# Heavy-chain and light-chain replacements in an antibody Fv against monooxygenase YcnE

The target was monooxygenase YcnE from Saezia sanguinis, a small protein whose sequence here may be one domain of a larger whole. Monooxygenases are enzymes that insert one oxygen atom from molecular oxygen into a substrate.

Target sequence: MTNQIIIVAALSVKPECKQEVLQFLKGLIEKSREETGNIQYNLHQSTTDANKLTFIEIWESQKAVDTHGQTPHFKAFEAFIKDKVDALSIELMQKII

The site combined two kinds of surface. Strand residues I5, L88, I90, L92 and M93 made it largely greasy, with S89 among them and Q94 in an adjoining loop. Helical residues Q62, D66, H68, Q70 and E78 supplied polar and charged groups, while V65, G69 and F74 lay among them.

The binder was an antibody Fv, numbered sequentially along each chain.

Starting heavy-chain and light-chain sequences: VH: QVQLVQSGAEVKKPGASVKVSCKASGYSFLFYPISWVRQAPGQGLEWMGVIDSADNANYAQKLQGRVTMTTDTSTSTAYMELRSLRSDDTAVYYCARVRFLYFDVWGQGTTVTVSS VL: DIQMTQSPSSLSASVGDRVTITCRASEDIDDDLSWYQQKPGKAPKLLIYAADTLETGVPSRFSGSGSGTDFTLTISSLQPEDFATYYCQQQKGDTTFGQGTKLEIK

Here is the predicted structure of the unmutated complex.
């Protein structure tokens, strides 16, 4: 069993907020990639719903994820995103195959 | 400080429902599921189920149909409701933060007494 | 569900003793096993996860071992504050706990 944690975080962004959200997320991505335990931090757009954006992240360990959740850039994201999405889900995973 | 604070003790009659709250602080509620575990007097720990911040729940088979778990991410609070109470539902009810596969932070417990 | 059987169900020991508690799973759970300590009137406290990894802040006299179906919690030199009930827990499937081991200090 690897210690790596995969995060899939899906946002259904309100259409009127999309450009403002994308601009904010560029800063979040840049800062998150600088964290020591981050292996990958990428944002993707659904091919069937342009307002559905999905992060696929890879972290070295659960401790790295814990640290990420306490960073100023993640806390700013939590505050910023509250009124900009119709849905937000975050799921932590381990690779099994 | 990572902390889970639960609502106070409840006394209920058979057939009633109880809803217990669990407020999280000191960490990002979005990243960690909340599990519920109960303990009848003098007995061991019994897992009840788990809920994530998107309200995806998995319930213990024994309780399926009687239990509902929800979250309110705006207040970082998880809820567990148990319906159609029986005397053998008398227990201390705990919430716990799920970190990976284990429960690293526990609430203080909520005593629910079911008596006629 | 995966059944977890602890041995013994209770024991008495003296301060300074080495204590061993075992936990057996009804099927292979790899190393997906945790140990918890619960003192009377208190919530359980995580001691060990992934069968053998000590949680931060837990005294080094606690150790865990095993994989597959047979697991052991060891307290190398029992202290007065170690009076408690100990539970194992698996999460390979839906969570189940062992029935508990009550440790009494003579």
């Amino acid at each position: 069993m690897t210690n790596q944690i995969i995060i899939v975080a899906a946002l259904s962004v309100k259409p009127e907020c999309k450009q403002e959200v994308l601009q904010f997320l560029k800063g979040l991505i840049e800062k998150s990639r600088e964290e020591t335990g981050n292996i990958q931090y990428n944002l993707h757009q659904s091919t069937t719903d342009a307002n559905k954006l999905t992060f696929i992240e890879i972290w070295e360990s659960q401790k790295a994820v814990d640290t990420h959740g306490q960073t100023p850039h993640f806390k700013a994201f939590e505050a910023f995103i509250k009124d900009k999405v119709d849905a937000l889900s975050i799921e932590l995973m381990q690779k099994i195959i | 400080q990572v902390q889970l604070v639960q609502s106070g003790a409840e006394v209920k009659k058979p057939g009633a429902s109880v809803k217990v709250s669990c407020k999280a602080s000191g960490y990002s509620f979005l990243f960690y599921p909340i599990s519920w575990v109960r303990q009848a007097p003098g007995q061991g720990l019994e897992w009840m189920g788990v809920i994530d911040s998107a309200d995806n729940a998995n319930y213990a088979q024994k309780l399926q149909g009687r239990v509902t778990m929800t979250t309110d991410t705006s207040t970082s609070t998880a809820y567990m409701e148990l319906r159609s109470l029986r005397s053998d539902d008398t227990a201390v009810y705990y919430c716990a933060r799920v970190r990976f596969l284990y429960f690293d932070v526990w609430g203080q417990g909520t005593t629910v007494t079911v008596s006629s | 569900d995966i059944q977890m059987t602890q041995s013994p169900s209770s024991l008495s020991a003296s301060v300074g003793d080495r204590v061993t508690i075992t936990c057996r799973a009804s099927e292979d759970i790899d190393d997906d096993l945790s140990w918890y300590q619960q003192k009377p009137g208190k919530a359980p406290k995580l001691l060990i996860y992934a069968a053998d990894t000590l949680e931060t802040g837990v005294p080094s006299r606690f150790s865990g071992s095993g994989s597959g179906t047979d697991f052991t919690l060891t307290i190398s030199s029992l202290q007065p504050e170690d009076f408690a009930t100990y539970y194992c827990q698996q999460q390979k499937g839906d969570t189940t706990f062992g029935q508990g081991t009550k440790l009494e200090i003579k």

In the starting model, the heavy chain made all the main contacts. In CDR-H1, S28 hydrogen-bonded to target E78, L30 sat against E78 and I90, F31 filled a patch formed by I7, V65, G69, F74 and I90, and Y32 hydrogen-bonded to D66. A54 in CDR-H2 touched S89. In CDR-H3, R99 lay along Q62 and formed a salt bridge with D66, while F100 met I5 and Q94.

Both the structures and the binding effects described here were computed, and no experiment has tested them. Each candidate was compared with the baseline, meaning the best design so far.

## Heavy-chain R99F

The first candidate replaced R99, in CDR-H3, with phenylalanine. It gave a large predicted gain and became the baseline. R99 had paired with the acidic D66 and lain along Q62. F99 gave up that salt bridge but kept Q62 and added I5 and L92. Elsewhere, heavy-chain Y27 gained contact with D66 and a backbone hydrogen bond to Q70, S28 reached F74, and A54 lost S89. A likely reason for the gain is that a nonpolar ring suited the greasy strand residues better than a charged side chain.

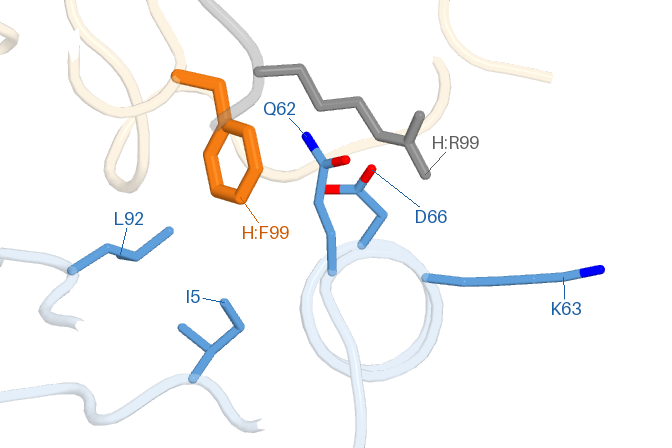
Heavy-chain R99F is shown with the old side chain in gray, the new one in orange, and target residues I5, Q62, K63, D66 and L92 in blue. The close-ups each come from a single predicted structure, whose polar contacts are dashed; the discussion ignores those that don't recur across predictions.

## Heavy-chain R97M with F99I

This candidate made two CDR-H3 replacements, R97M and F99I. Predicted affinity decreased sharply, and the baseline stayed as it was. There, R97 formed a salt bridge with target D66, and F99 covered I5, Q62 and L92. The model could not place either new side chain reliably. Methionine cannot carry the positive charge that D66 had paired with, which may have contributed, but the two effects could not be separated.

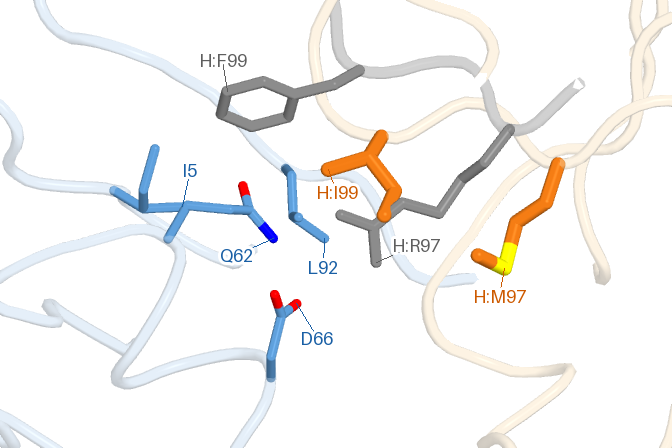
This close-up shows heavy-chain R97M and F99I near target residues I5, Q62, D66 and L92.

## Heavy-chain G26T with R97K

Here G26 in CDR-H1 became threonine and R97 in CDR-H3 became lysine. The outcome was another large predicted loss, and neither replacement was kept. G26 had made only marginal contact with D66 and Q70, whereas R97 held its salt bridge with D66. Neither new residue had a dependable modeled position. Lysine keeps the positive charge, so loss of charge cannot be the explanation, and the contacts do not show which replacement did the damage.

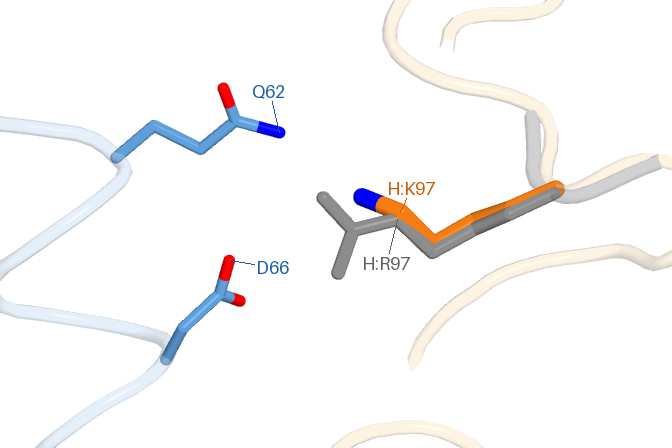
Heavy-chain R97K is laid onto the earlier design's pose, with target residues Q62 and D66 drawn.

## Light-chain Y49V

The next candidate replaced light-chain framework residue Y49 with valine. It brought a large predicted loss and was set aside. Neither Y49 nor V49 had a lasting contact with the target, yet the modeled pose shifted and heavy-chain Y32 no longer lay against D66. The effect therefore appears to have been indirect. Valine is smaller and lacks the aromatic ring, but the contacts do not reveal how that moved the binder.

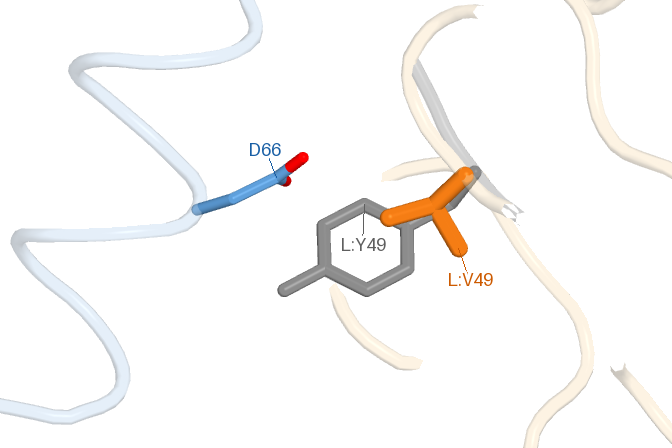
Light-chain Y49V is shown with the old binder laid onto the new pose and target residue D66 drawn.

## Heavy-chain Y32H

In CDR-H1, Y32 was replaced with histidine. Predicted affinity fell by a wide margin, so tyrosine stayed. Y32 had both hydrogen-bonded to D66 and packed against D66 and L92. H32 kept none of these contacts and hydrogen-bonded to Q62 instead, while heavy-chain D104 lost its own hydrogen bond to Q62. The smaller, more polar histidine ring was probably a poorer match for a spot that offered both an acid and a greasy leucine.

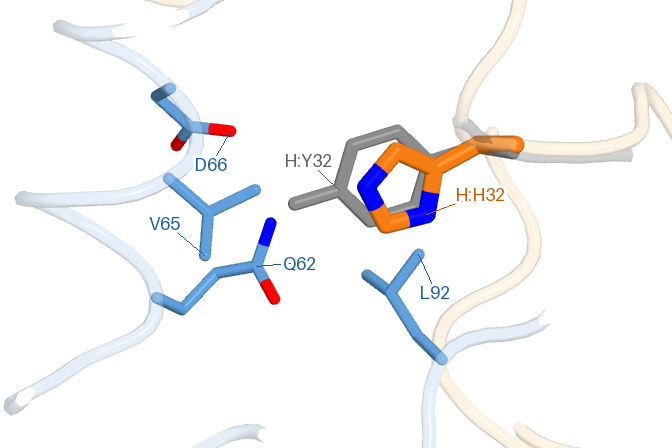
Heavy-chain Y32H appears beside target residues Q62, V65, D66 and L92.

## Heavy-chain F100L

This candidate exchanged F100, in CDR-H3, for leucine. It produced a plain predicted gain and was carried forward as the new baseline. F100 had touched I5, L92, M93 and Q94, while L100 kept only M93 and Q94. Contact breadth alone therefore did not account for the improvement. One plausible reading is that the smaller leucine stayed nonpolar while demanding less room.

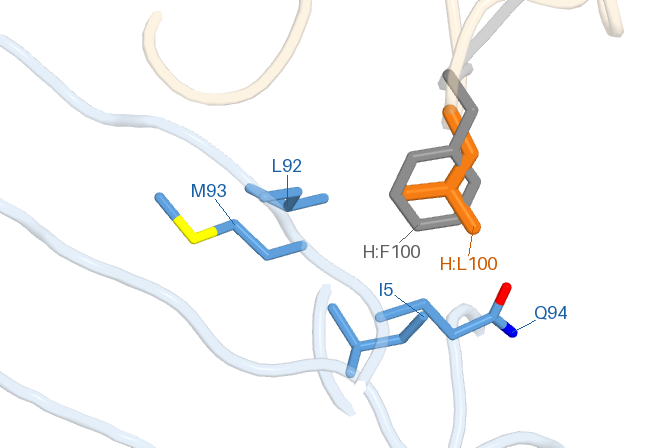
The close-up shows heavy-chain F100L with target residues I5, L92, M93 and Q94.

## Light-chain Q91H

Light-chain Q91, in CDR-L3, was replaced with histidine. The prediction was essentially unchanged, and the baseline kept glutamine. Neither side chain had a lasting contact with the target, which fits the neutral result.

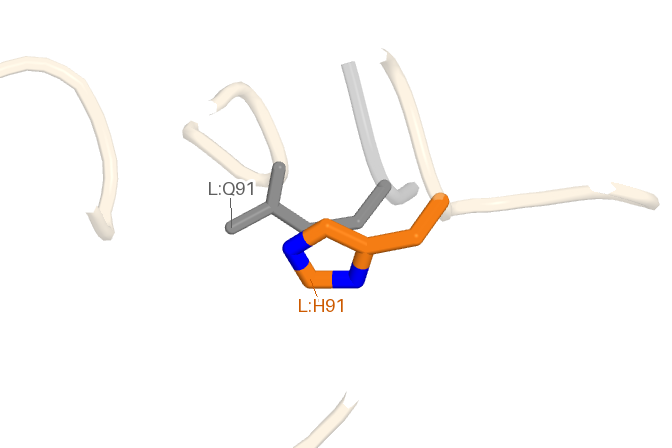
Light-chain Q91H is shown, with no target residue close enough to be drawn.

## Heavy-chain D55G

At D55, in CDR-H2, glycine took the place of aspartate. Predicted affinity held about level, and the replacement was not adopted. Although A54 next door belonged to the starting interface, position 55 itself made no lasting target contact with either residue. Removing its negative charge was therefore unlikely to disturb the interface directly.

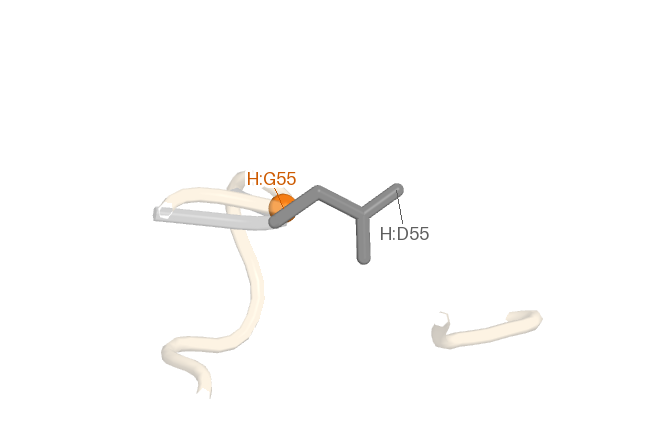
Heavy-chain D55G is shown, with no target residue close enough to be drawn.

## Heavy-chain F31I

F31, in CDR-H1, was replaced with isoleucine. The candidate suffered a large predicted loss, leaving the baseline unchanged. F31 had spread across V65, H68, G69, F74, I90 and L92, and I31 retained only V65, F74 and L92. Some contacts appeared elsewhere: S28 made a backbone hydrogen bond to Q70, L30 reached L88, and L100 reached L92. These did not make up the difference. Isoleucine is greasy but has no aromatic ring, and probably covered this broad patch less well.

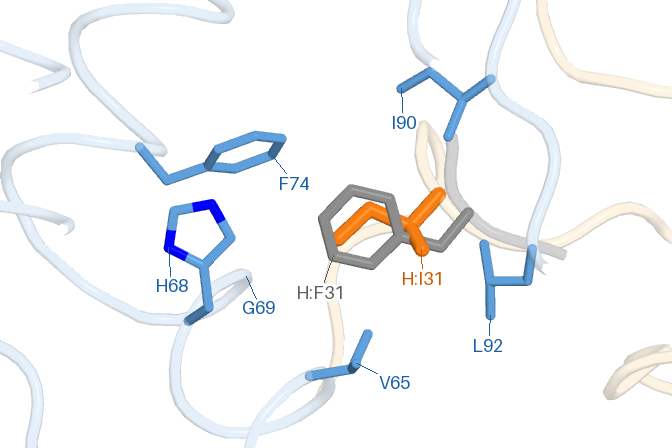
Heavy-chain F31I is drawn with target residues V65, H68, G69, F74, I90 and L92.

## Heavy-chain Y32K

Position 32 in CDR-H1 was changed again, this time from tyrosine to lysine. The result was a large predicted loss, and Y32 remained. In the baseline it hydrogen-bonded to D66 and lay against both D66 and L92. K32 had no reliable modeled placement. Its positive charge might have been expected to suit D66, but lysine lacks the aromatic ring that had also met L92, a likely part of the cost.

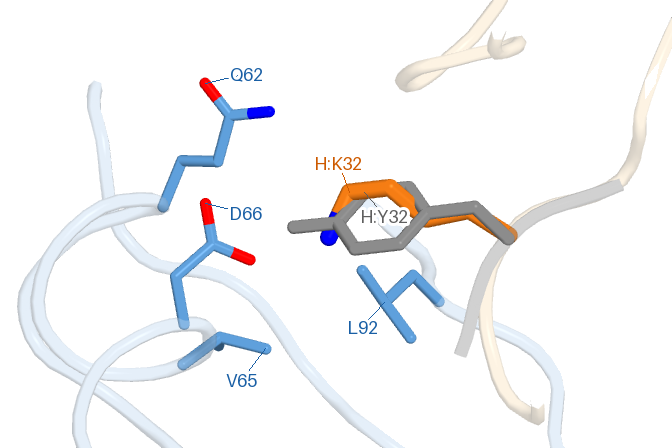
Heavy-chain Y32K is laid onto the earlier design's pose near target residues Q62, V65, D66 and L92.

## Heavy-chain L30S

L30, in CDR-H1, was replaced with serine. Predicted affinity dropped steeply, and the candidate was rejected. L30 had rested against E78 and I90, but the model gave S30 no trustworthy position. Serine is small and polar, so it probably could not replace leucine's nonpolar contact with I90.

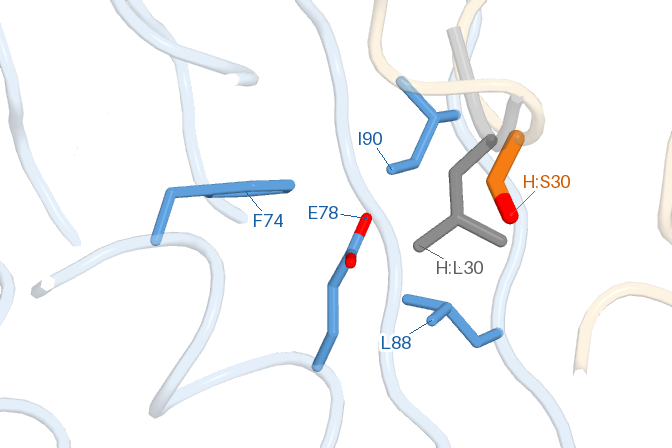
Heavy-chain L30S is laid onto the earlier design's pose, with target residues F74, E78, L88 and I90 drawn.

## Heavy-chain F99Y

The next candidate replaced F99, in CDR-H3, with tyrosine. Despite the close resemblance of the two side chains, there was a large predicted loss, and phenylalanine stayed. Both residues touched I5, Q62 and L92, so the contacts do not explain the result. The added hydroxyl group may have been unwelcome beside the nonpolar I5 and L92, but that is only an inference.

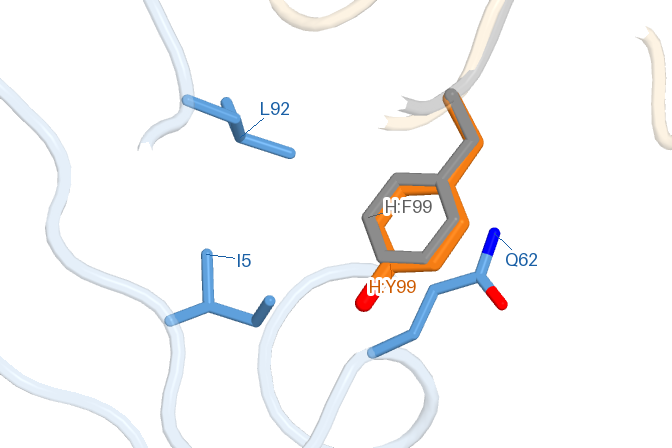
Heavy-chain F99Y is shown against target residues I5, Q62 and L92.

## Heavy-chain F31Y

F31, in CDR-H1, was now replaced with tyrosine. This gave a plain predicted loss, and the baseline kept F31. Y31 still met V65, H68, F74, I90 and L92. It gained I7 and a hydrogen bond to H68 but lost G69. The ring was preserved, so its absence cannot be the reason here. Placing a polar hydroxyl in a mostly greasy patch may have cost more than the new hydrogen bond returned.

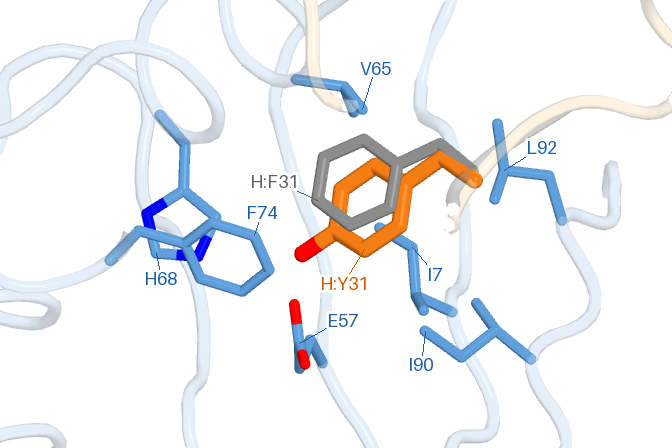
Heavy-chain F31Y is shown with target residues I7, E57, V65, H68, F74, I90 and L92.

## Heavy-chain S28E with L100F

This candidate combined S28E in CDR-H1 with L100F in CDR-H3. It showed a large predicted loss, and neither replacement entered the baseline. S28 had met G69 and F74 and hydrogen-bonded to E78. E28 instead lay against E78 and K82, forming a salt bridge with K82. L100 had touched M93 and Q94, whereas F100 reached V65, G69 and L92. The whole pose differed, so the loss could not be assigned to either replacement.

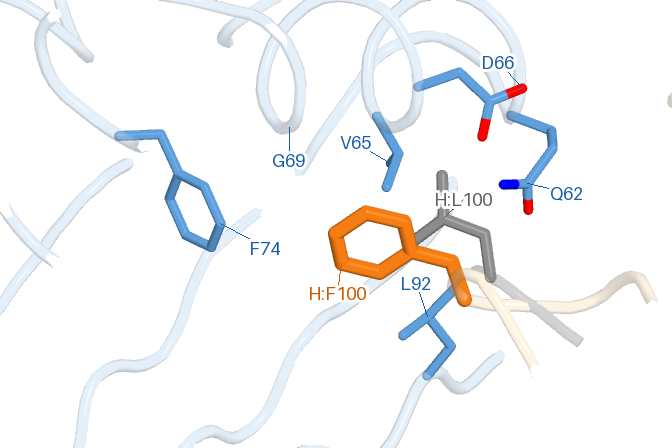
Heavy-chain L100F is shown with the old binder laid onto the new pose and target residues Q62, V65, D66, G69, F74 and L92 drawn.

## Heavy-chain Y27H

Y27, in CDR-H1, was replaced with histidine. The candidate carried a plain predicted loss and was not kept. Y27 had lain against D66 while its backbone hydrogen-bonded to Q70. H27 made only slight contact with those two residues. Histidine's smaller ring probably offered less surface to the target.

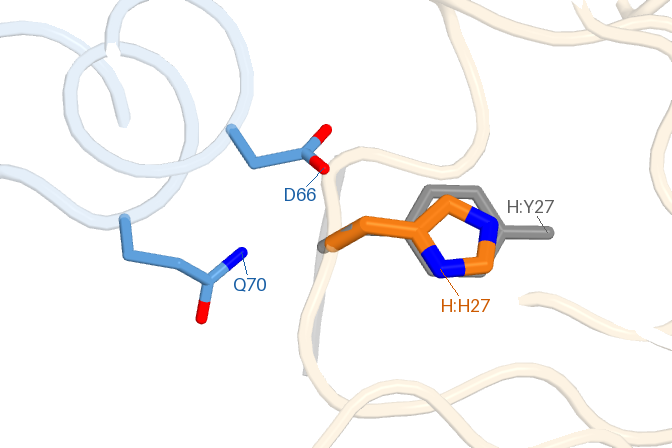
Heavy-chain Y27H is shown beside target residues D66 and Q70.

## Heavy-chain S28T with Y102R

Two replacements were made together, S28T in CDR-H1 and Y102R in CDR-H3. Predicted affinity increased plainly, and both were carried into the new baseline. S28 had contacted G69 and F74 and hydrogen-bonded to E78. T28 stayed against G69, and its side chain hydrogen-bonded to the G69 backbone and to Q70. Position 102 had no lasting target contact before or after.

Elsewhere, A54 regained S89, while Y27 lost its backbone hydrogen bond to Q70, F31 lost H68, and Y32 no longer packed against D66. Threonine can hydrogen-bond as serine does and adds a methyl group, which may have helped, but the gain belongs to the pair because neither replacement was tested alone.

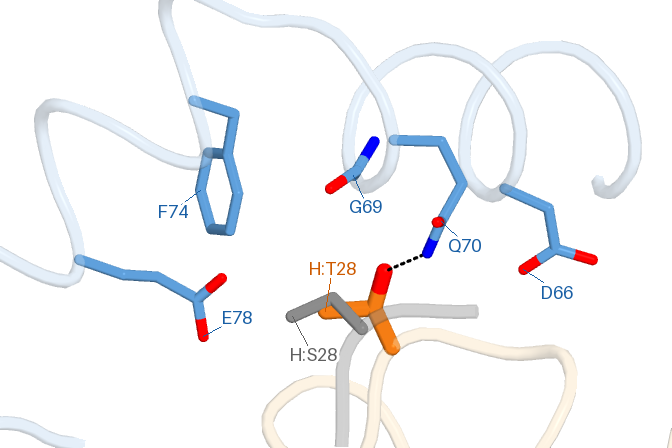
Heavy-chain S28T is shown with target residues D66, G69, Q70, F74 and E78.

## Heavy-chain L100F

L100, in CDR-H3, was replaced with phenylalanine, the residue found there in the starting design. The prediction was a large loss, and leucine stayed. F100 kept M93 and Q94 and added I5. At the same time, Y32 lost L92, and F99 lost both I5 and L92. The bulkier ring may have crowded its neighbors, so that its own extra contact came at their expense.

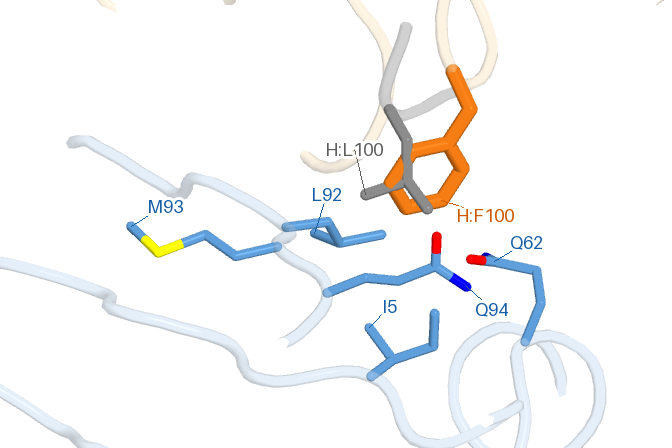
Heavy-chain L100F is shown with target residues I5, Q62, L92, M93 and Q94.

## The final design

The best design overall carried four heavy-chain replacements: S28T, R99F, F100L and Y102R. Together they amounted to a large predicted gain over the start, and the model placed the interface with confidence.

Final heavy-chain and light-chain sequences: VH: QVQLVQSGAEVKKPGASVKVSCKASGYTFLFYPISWVRQAPGQGLEWMGVIDSADNANYAQKLQGRVTMTTDTSTSTAYMELRSLRSDDTAVYYCARVFLLRFDVWGQGTTVTVSS VL: DIQMTQSPSSLSASVGDRVTITCRASEDIDDDLSWYQQKPGKAPKLLIYAADTLETGVPSRFSGSGSGTDFTLTISSLQPEDFATYYCQQQKGDTTFGQGTKLEIK

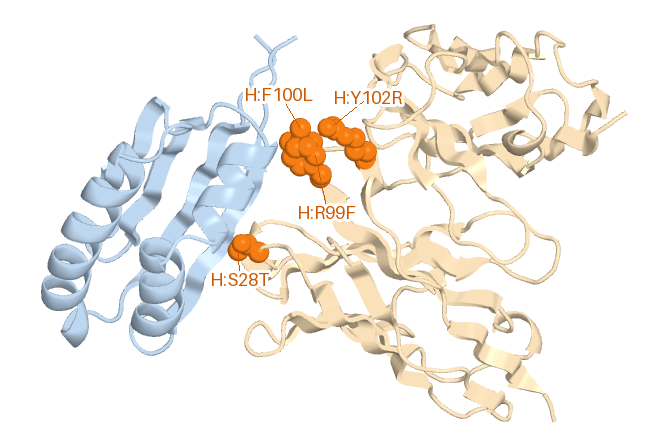
The whole final complex is shown with the target in pale blue, the binder in pale orange, and the side chains that differ from the start as orange spheres.

## What this target wants from a binder

The predictions favored a heavy-chain interface built on nonpolar side chains, with a few well-placed polar contacts. At position 31, phenylalanine was preferred for the patch around V65, F74, I90 and L92, since both losing the ring and adding a hydroxyl were costly. Position 99 also favored phenylalanine, against I5, Q62 and L92, over arginine and tyrosine. Position 30 favored leucine over serine near F74, E78 and I90.

Position 100 called for something greasy but compact. Leucine beside M93 and Q94 outperformed phenylalanine in both single-replacement comparisons, even though phenylalanine touched more of the target.

Tyrosine was not a poor choice everywhere. At position 32 it was favored over histidine and lysine, and in the final model it hydrogen-bonded to Q62 and D66 while resting against L92. At position 27 it was favored over histidine.

Other lessons are less certain. Threonine at 28 looked promising near G69 and Q70, but it was tested only alongside Y102R, and glutamate there was tested only alongside L100F. Arginine at 97 should be altered cautiously: both candidates that changed it lost heavily, but each carried a second replacement. Heavy-chain position 55 and light-chain position 91 tolerated the single replacements tried. Light-chain Y49 did not, which suggests that a residue without lasting target contact can still matter to the predicted pose.

Overall, the predictions advise against putting polar groups into the greasy patches, trimming the aromatic residues at 31 and 32, or adding bulk at 100 merely to gain contacts.